# Designing a minibinder against the ribosomal silencing factor RsfS

The target was RsfS from Staphylococcaceae, a protein that binds the large ribosomal subunit and keeps it from joining the small one.

Target sequence: MQSKEVLELMVEACDDKRAADIKVYDVKETSPVTDYFVICHGNSERQAQAISDEVREVAHKNGLDISIEGQKQGKWILCDVGDVIVHIFQKTEREYYNLERLFKDAGDTIGG

Starting minibinder, 69 residues: PSIAEKLRELAKSYSSSPEDIEKLKEIFKEDPKEAWEALYELAKEGMYLRNVFKMMPAAAEIERELAQQ

Co-folded model of the target and the binder:
């Protein structure tokens, strides 16, 4: 499966669970480890967990390997789907850590 | 060794094991602000980047625990 197809599946999974402010960073030219970062948030720990559950389910259905960090707390969840890495925050955590400063120069394929 | 050197060494083999999380906690206890800055600098460098990103959710949880002291 091409990395763009994986991206589309992951964005759809986040959107299906109403993830807020989904931003996509194309890092194929600048990162040796993955092709895309997806950053979004839930408005609660429970919603962030629900988003990550959907990401896992969609990855499983499509035969994609996935590892997840931080789901138990639901404040900063990392879903590593190989060609795509998804960061799902609870909203206040996203604002506090400002991870997106690492990706300022990467392309944005979905508006912010 | 500096906090940055300790974090770089941990990032080489970080696997989110209980042992790795304890090492990360000990580093953050020294100076949580400096540790976080060093972690972001490692991410900017791009070395061990997948492991560095795995460390970030754990580091955030550790920082929250330390802030309650």
């Amino acid at each position: 499966m091409q990395s763009k197809e994986v991206l589309e599946l992951m964005v759809e999974a986040c959107d299906d669970k109403r993830a807020a402010d989904i931003k996509v960073y194309d890092v194929k030219e600048t990162s040796p480890v993955t092709d895309y970062f997806v950053i979004c948030h839930g408005n609660s720990e429970r919603q962030a967990q629900a988003i990550s559950d959907e990401v896992r389910e969609v990855a499983h259905k499509n035969g994609l390997d996935i590892s997840i960090e931080g789901q138990k707390q639901g404040k900063w969840i990392l879903c590593d789907v190989g060609d795509v890495i998804v960061h799902i925050f609870q909203k206040t955590e996203r604002e506090y850590y400002n991870l997106e400063r690492l990706f300022k120069d990467a392309g944005d394929t979905i508006g912010g | 060794p500096s906090i940055a050197e300790k974090l770089r060494e941990l990032a080489k083999s970080y696997s989110s094991s209980p042992e790795d999380i304890e090492k990360l906690k000990e580093i953050f206890k020294e100076d949580p602000k400096e540790a976080w800055e060093a972690l972001y600098e490692l991410a900017k460098e791009g070395m061990y980047l997948r492991n560095v990103f795995k460390m970030m959710p754990a580091a955030a949880e550790i920082e929250r625990e330390l802030a309650q002291q």

The site spanned a stretch of β-sheet and its neighbouring loops and helices. There the target offered a hydrophobic surface, including F37, W76, Y97, L99 and L102, along with the charged side chains of E69, D80, E93 and R101. The binder met it mainly with helices 3 and 4.

All structures and binding outcomes described here were computed predictions, and none was measured. Each design was made from the best one so far, the parent, and judged against it.

## Helices 3 and 4 on the hydrophobic surface

The first design paired S16Y with W36V, and predicted affinity diminished versus the parent. In a binder loop, S16 had hydrogen bonded to target E69, whereas tyrosine only rested against it. On helix 3, W36 had lain against target W76 and Y97, while valine just grazed Y97. Either loss could have mattered, and the parent was kept.

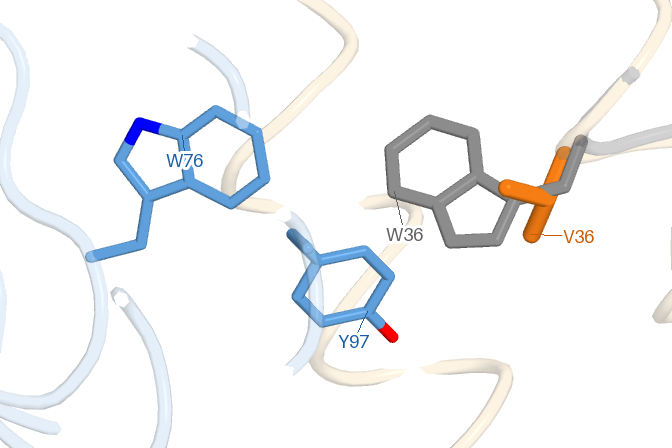
The W36V swap beside target W76 and Y97, with the old side chain in gray, the new one in orange and target residues in blue. Dashes in these pictures mark polar contacts in a single prediction; the discussion ignores those that don't recur across predictions.

According to the prediction, V52I made the binder no better or worse at holding the target. Neither side chain at this helix 4 position made lasting contact with RsfS, so the extra carbon presumably had nothing to engage. Valine stayed.

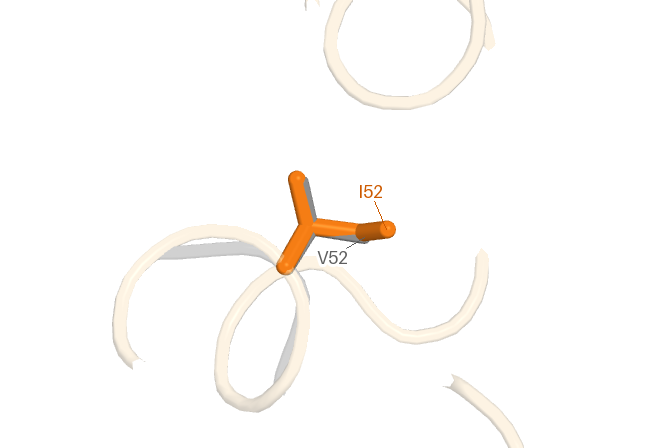
The V52I swap, with no target residue near enough to be drawn.

F53E, next along helix 4, was expected to lower affinity and was dropped. The phenylalanine had sat among target F37, L102 and F103. Glutamate kept F37, reached target I85 and hydrogen bonded to target H87, but that bond probably did not repay the cost of stripping water from a carboxylate in such oily surroundings.

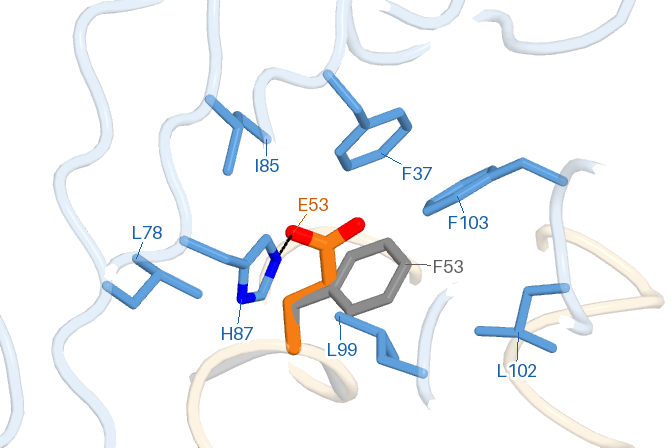
The F53E swap among target F37, I85, H87, L102 and F103.

With W36F and P57R together on the binder, modelled binding was flat against the parent. The smaller ring at 36 kept target Y97 but let go of W76. On helix 4, proline had touched only target W76, while arginine also lay along G70 and formed a salt bridge with E69. Nearby, binder R50 and F53 gained contacts as Y40 and L49 lost some. Gains and losses may have cancelled, and the pair was not adopted.

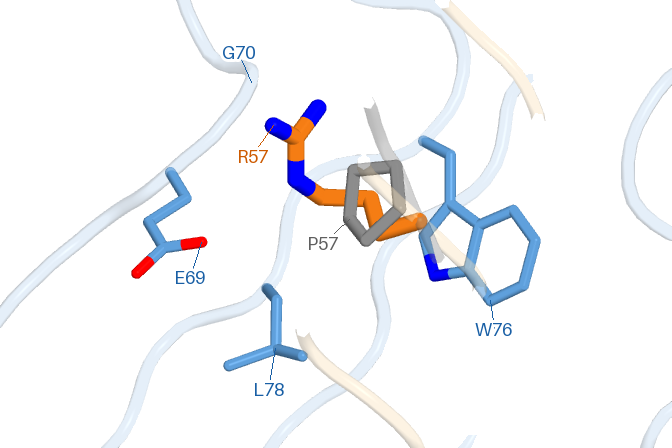
The P57R swap with target E69, G70, W76 and L78.

For F53Y, computed affinity fell below the parent's. Tyrosine held on to target F37 but lost L102 and F103, although binder R50 picked up packing with target V33. The added hydroxyl may have made an already large ring harder to accommodate, and the swap was discarded.

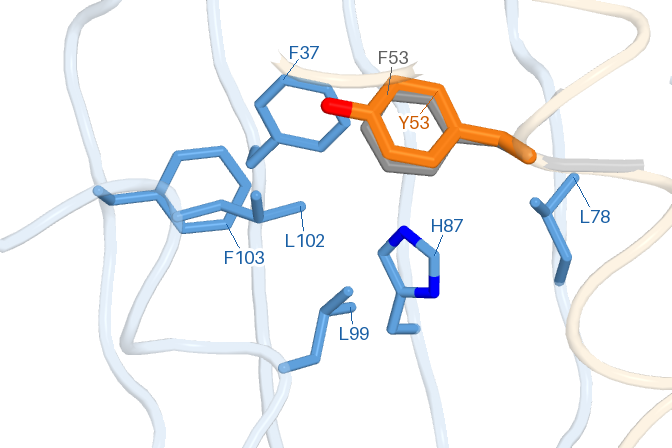
The F53Y swap among target F37, H87, L102 and F103.

The prediction had W36F combined with M47K making the binder better at holding the target. This time F36 touched both target W76 and Y97, as tryptophan had, and binder F53 gained a contact with target H87. Position 47, in a binder loop, had no persistent partner as either methionine or lysine. Such similar contacts did little to explain the gain, and neither swap could be credited alone. Both went into the new parent.

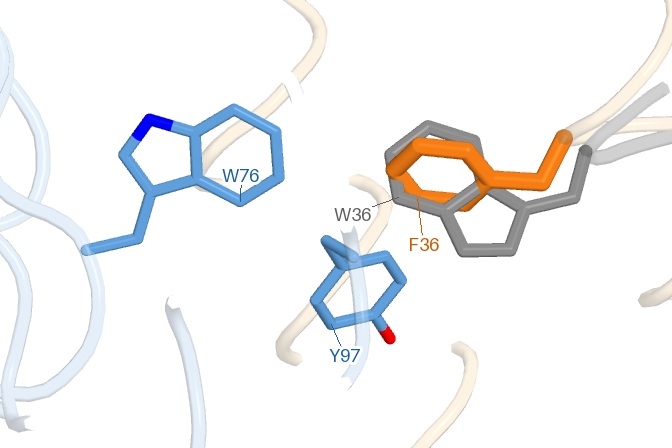
The W36F swap against target W76 and Y97.

## Around target Y97 and the neighbouring sheet

E63F on helix 4 was expected to weaken affinity for the target. The glutamate had hydrogen bonded to target Y97, whereas phenylalanine leaned on Y96, and binder F53 lost its contact with target H87. A ring contact was apparently a poor exchange for a well-placed hydrogen bond acceptor, so E63 remained.

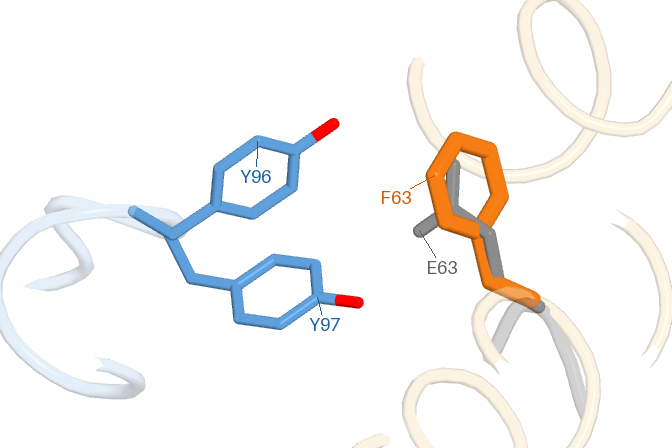
The E63F swap beside target Y96 and Y97.

With F53E placed on this newer parent, predicted binding went down. Phenylalanine had touched target F37, H87 and L102. Glutamate gave up L102, lay against target F37, L78 and I85, and again hydrogen bonded to H87, while binder R50 lost its packing against target D80. The repeat strengthened the inference that an acid was unwelcome among these hydrophobic side chains, and the parent stood.

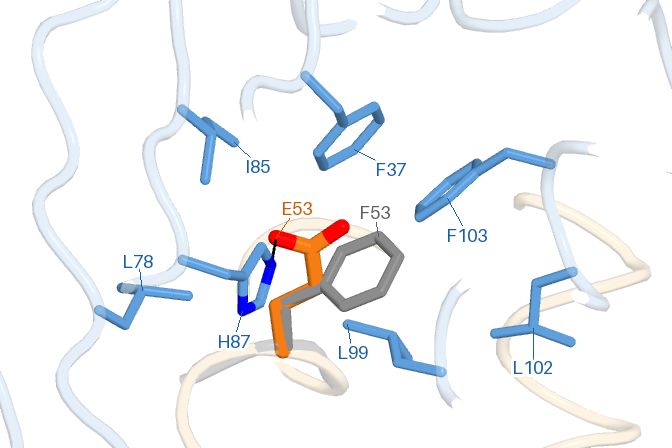
The F53E swap with target F37, L78, I85, H87 and L102.

For Y40M on helix 3, predicted affinity was retained from the parent. Methionine could not reproduce the tyrosine's hydrogen bond to the backbone of target Y97, but it covered the same target residues, L99, R101 and L102. Binder R50 also gained a hydrogen bond to the backbone of target G82. Nonpolar reach seemed to count for more than the hydroxyl, though with nothing gained overall, tyrosine stayed.

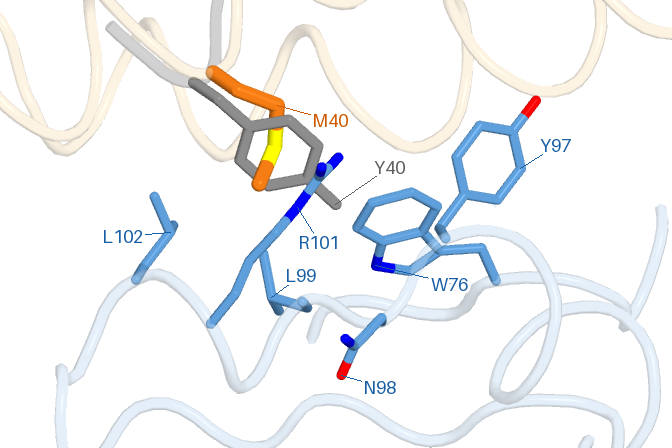
The Y40M swap near target Y97, L99, R101 and L102.

According to the prediction, F36K made the binder far worse at holding the target. Lysine still touched target Y97 but lost W76, and binder F53 and R50 lost packing with target L102 and D80, respectively. A flexible, charged chain was probably a poor substitute for a ring against two aromatics, and the disturbance appeared to spread to helix 4. F36 was kept.

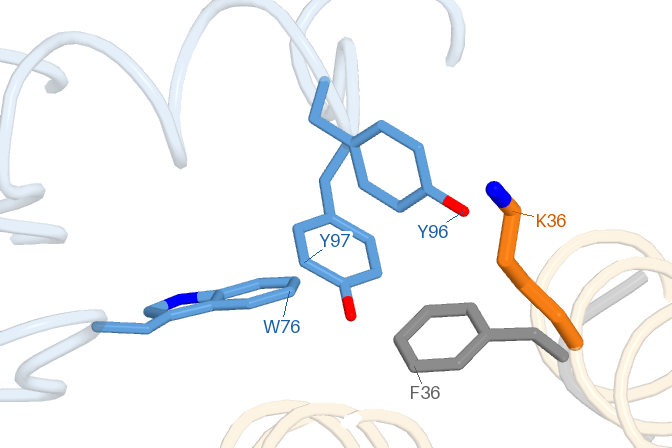
The F36K swap beside target W76, Y96 and Y97.

F53S in the binder was expected to raise affinity, and this design became the parent. Serine gave up the ring's contacts with target F37, H87 and L102 and touched L78 and I85 instead. Its neighbours rearranged as well. Binder L49 moved from target V33 onto F37, R50 hydrogen bonded to the backbone of target G82, and K54 came against target D80. A small, neutral residue may have let helix 4 settle more comfortably on the sheet, avoiding both the bulk of the aromatic rings and the charge of glutamate.

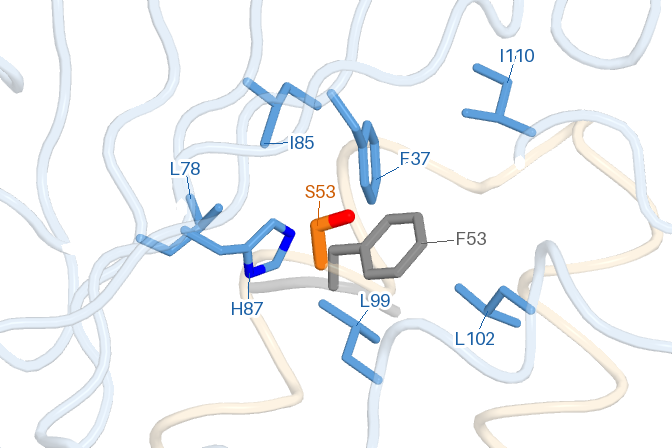
The F53S swap among target F37, L78, I85, H87 and L102.

## Target L102 and the stretch from E69 to D80

With Y40E and P57E on the binder, modelled binding was far down from the parent. Y40 had covered target L99, R101 and L102, and P57 had rested on target W76 and L78. The variant could not be placed reliably on RsfS, so there were no new contacts to read. Lost nonpolar packing at 40 and repulsion between E57 and target E69 were both plausible causes, but could not be separated. Neither swap was kept.

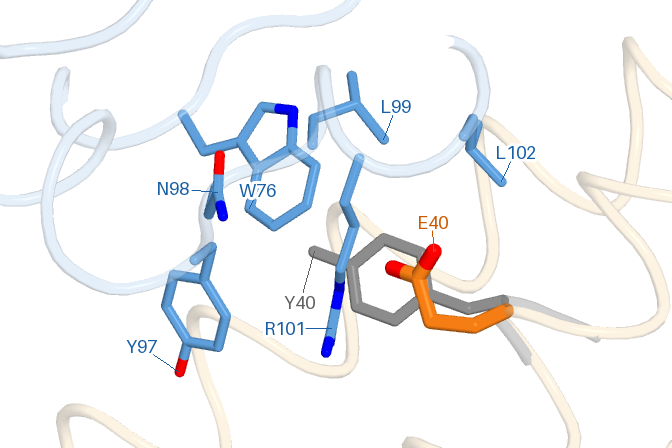
The Y40E swap, laid onto the parent's pose, near target Y97, L99, R101 and L102.

After E61Q on helix 4, computed affinity stayed about level with the parent's. Glutamate had touched and hydrogen bonded to target Q73, which glutamine only brushed. Meanwhile the backbone of binder G46 gained a hydrogen bond to target S31. The Q73 bond was presumably either minor or compensated, and the parent was unchanged.

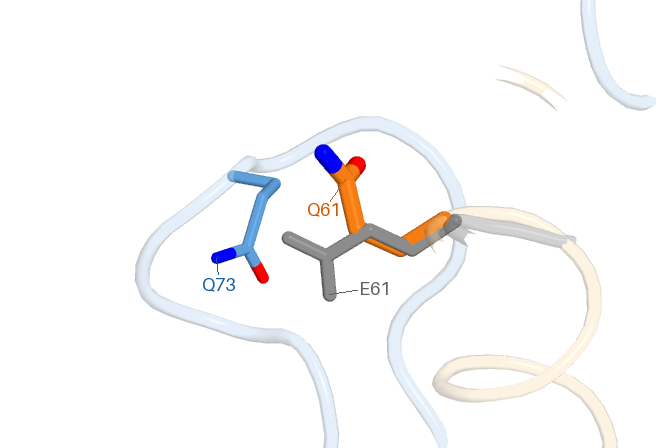
The E61Q swap next to target Q73.

By the prediction, Y40V left the binder worse at holding the target. Valine touched only target L102, losing L99, R101 and the hydrogen bond to the Y97 backbone. Methionine had shed that same bond without penalty, so the likelier problem was that a short, branched side chain could not span the patch. The swap was dropped.

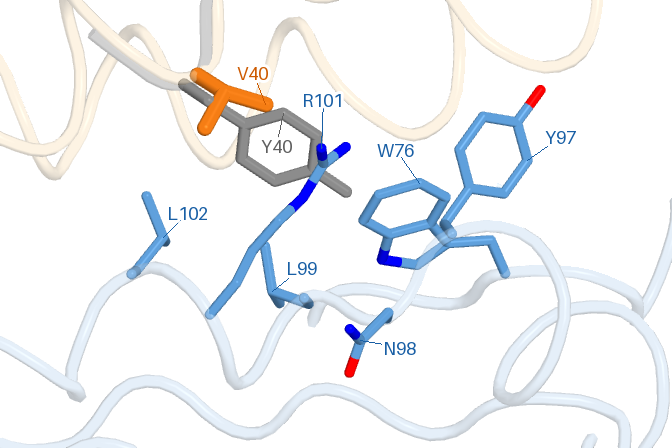
The Y40V swap facing target Y97, L99, R101 and L102.

P57R on its own was expected to increase affinity for the target, and it was carried forward. Arginine kept the proline's contacts with target W76 and L78, and added G70 and a salt bridge to E69. Its long aliphatic stem and charged tip seemed well suited to a hydrophobic surface bordered by an acid. Elsewhere, binder Y40 left target L99 and shifted its hydrogen bonding from the backbone of Y97 to that of R101 and L102, while binder G46 bonded to target S31. The same salt bridge had brought no net gain when P57R accompanied W36F in the starting binder, so the benefit may have depended on the swaps adopted since.

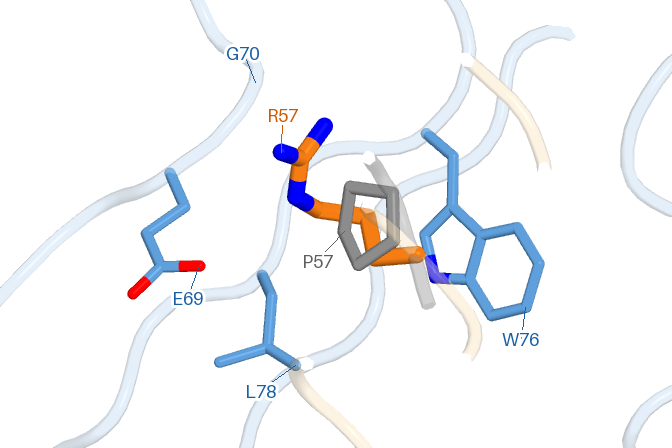
The P57R swap beside target E69, G70, W76 and L78.

E45D and K54L on the binder sent predicted binding down relative to the new parent. On helix 3, E45 had only skimmed target T30, and aspartate made no lasting contact. On helix 4, K54 had touched target E69 and L78 and formed a salt bridge with D80, whereas leucine kept only L78. Binder Y40 and G46 each lost a hydrogen bond too, although L49, S53 and M56 gained contacts. The missing salt bridge was the natural suspect, but K54L was not tested alone. Both swaps were set aside.

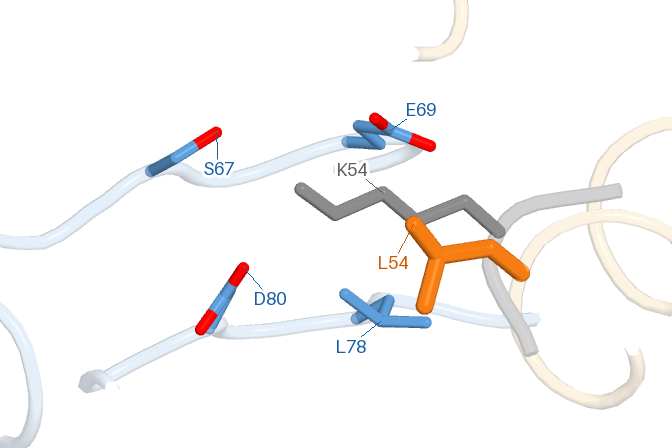
The K54L swap with target S67, E69, L78 and D80.

For Y40F, modelled affinity was retained. Phenylalanine still lay against target R101 and L102 but could not hydrogen bond to their backbone, and the salt bridge from binder E37 to target R101 also disappeared. As with methionine, packing appeared to be the main contribution of this position. The parent kept its tyrosine.

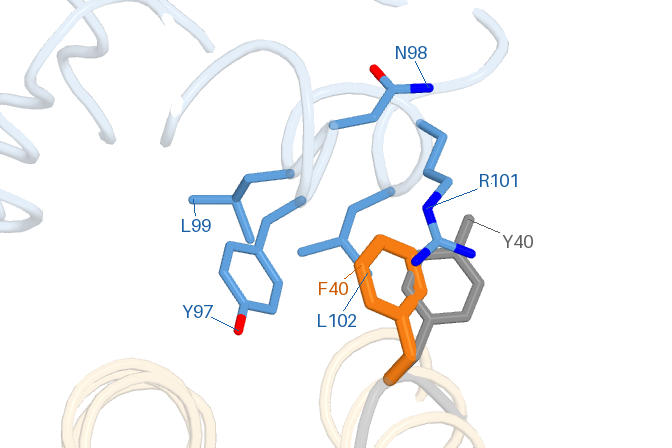
The Y40F swap near target Y97, L99, R101 and L102.

## The whole interface

The best design was the one produced by the lone P57R swap, and it carried W36F, M47K, F53S and P57R. It was predicted to bind far better than the starting binder, and its interface was modelled with confidence.

Final sequence: PSIAEKLRELAKSYSSSPEDIEKLKEIFKEDPKEAFEALYELAKEGKYLRNVSKMMRAAAEIERELAQQ

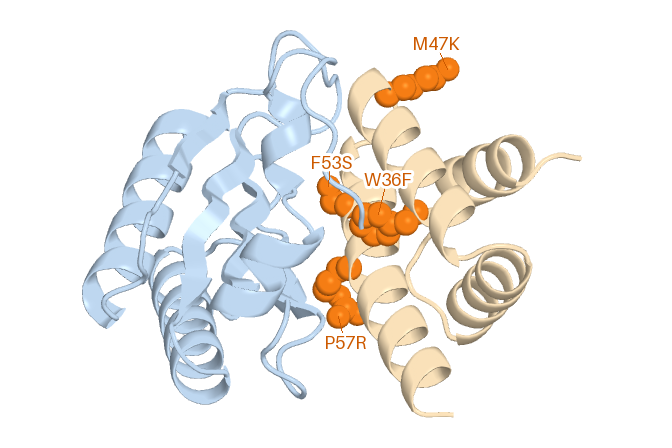
The final complex, with the target in pale blue, the binder in pale orange and the side chains that differ from the start as orange spheres.

On the binder's helix 3, the predictions favored an aromatic ring at 36, facing target Y97 and W76. At 40 they favored a long or aromatic side chain able to cover target R101 and L102, with methionine and phenylalanine each doing about as well as tyrosine.

On helix 4, they favored a small, neutral serine at 53 and long, basic side chains facing the target's acids, with R50 and K54 on target D80 and R57 on target E69. Glutamate at 63, hydrogen bonded to target Y97, was preferred to a ring. Binder L49, M56 and A60 supplied hydrophobic packing and R64 paired with target E93, although these, like R50, were never varied. Conservative swaps at 52 and 61 made little predicted difference.

The clearest things to avoid, by these predictions, were lysine at binder position 36, a side chain as short as valine at 40, glutamate or tyrosine at 53, and phenylalanine at 63. Tyrosine at 16, valine at 36, acids at 40 and 57, and loss of the positive charge at 54 also looked unfavorable, though that evidence came only from paired swaps.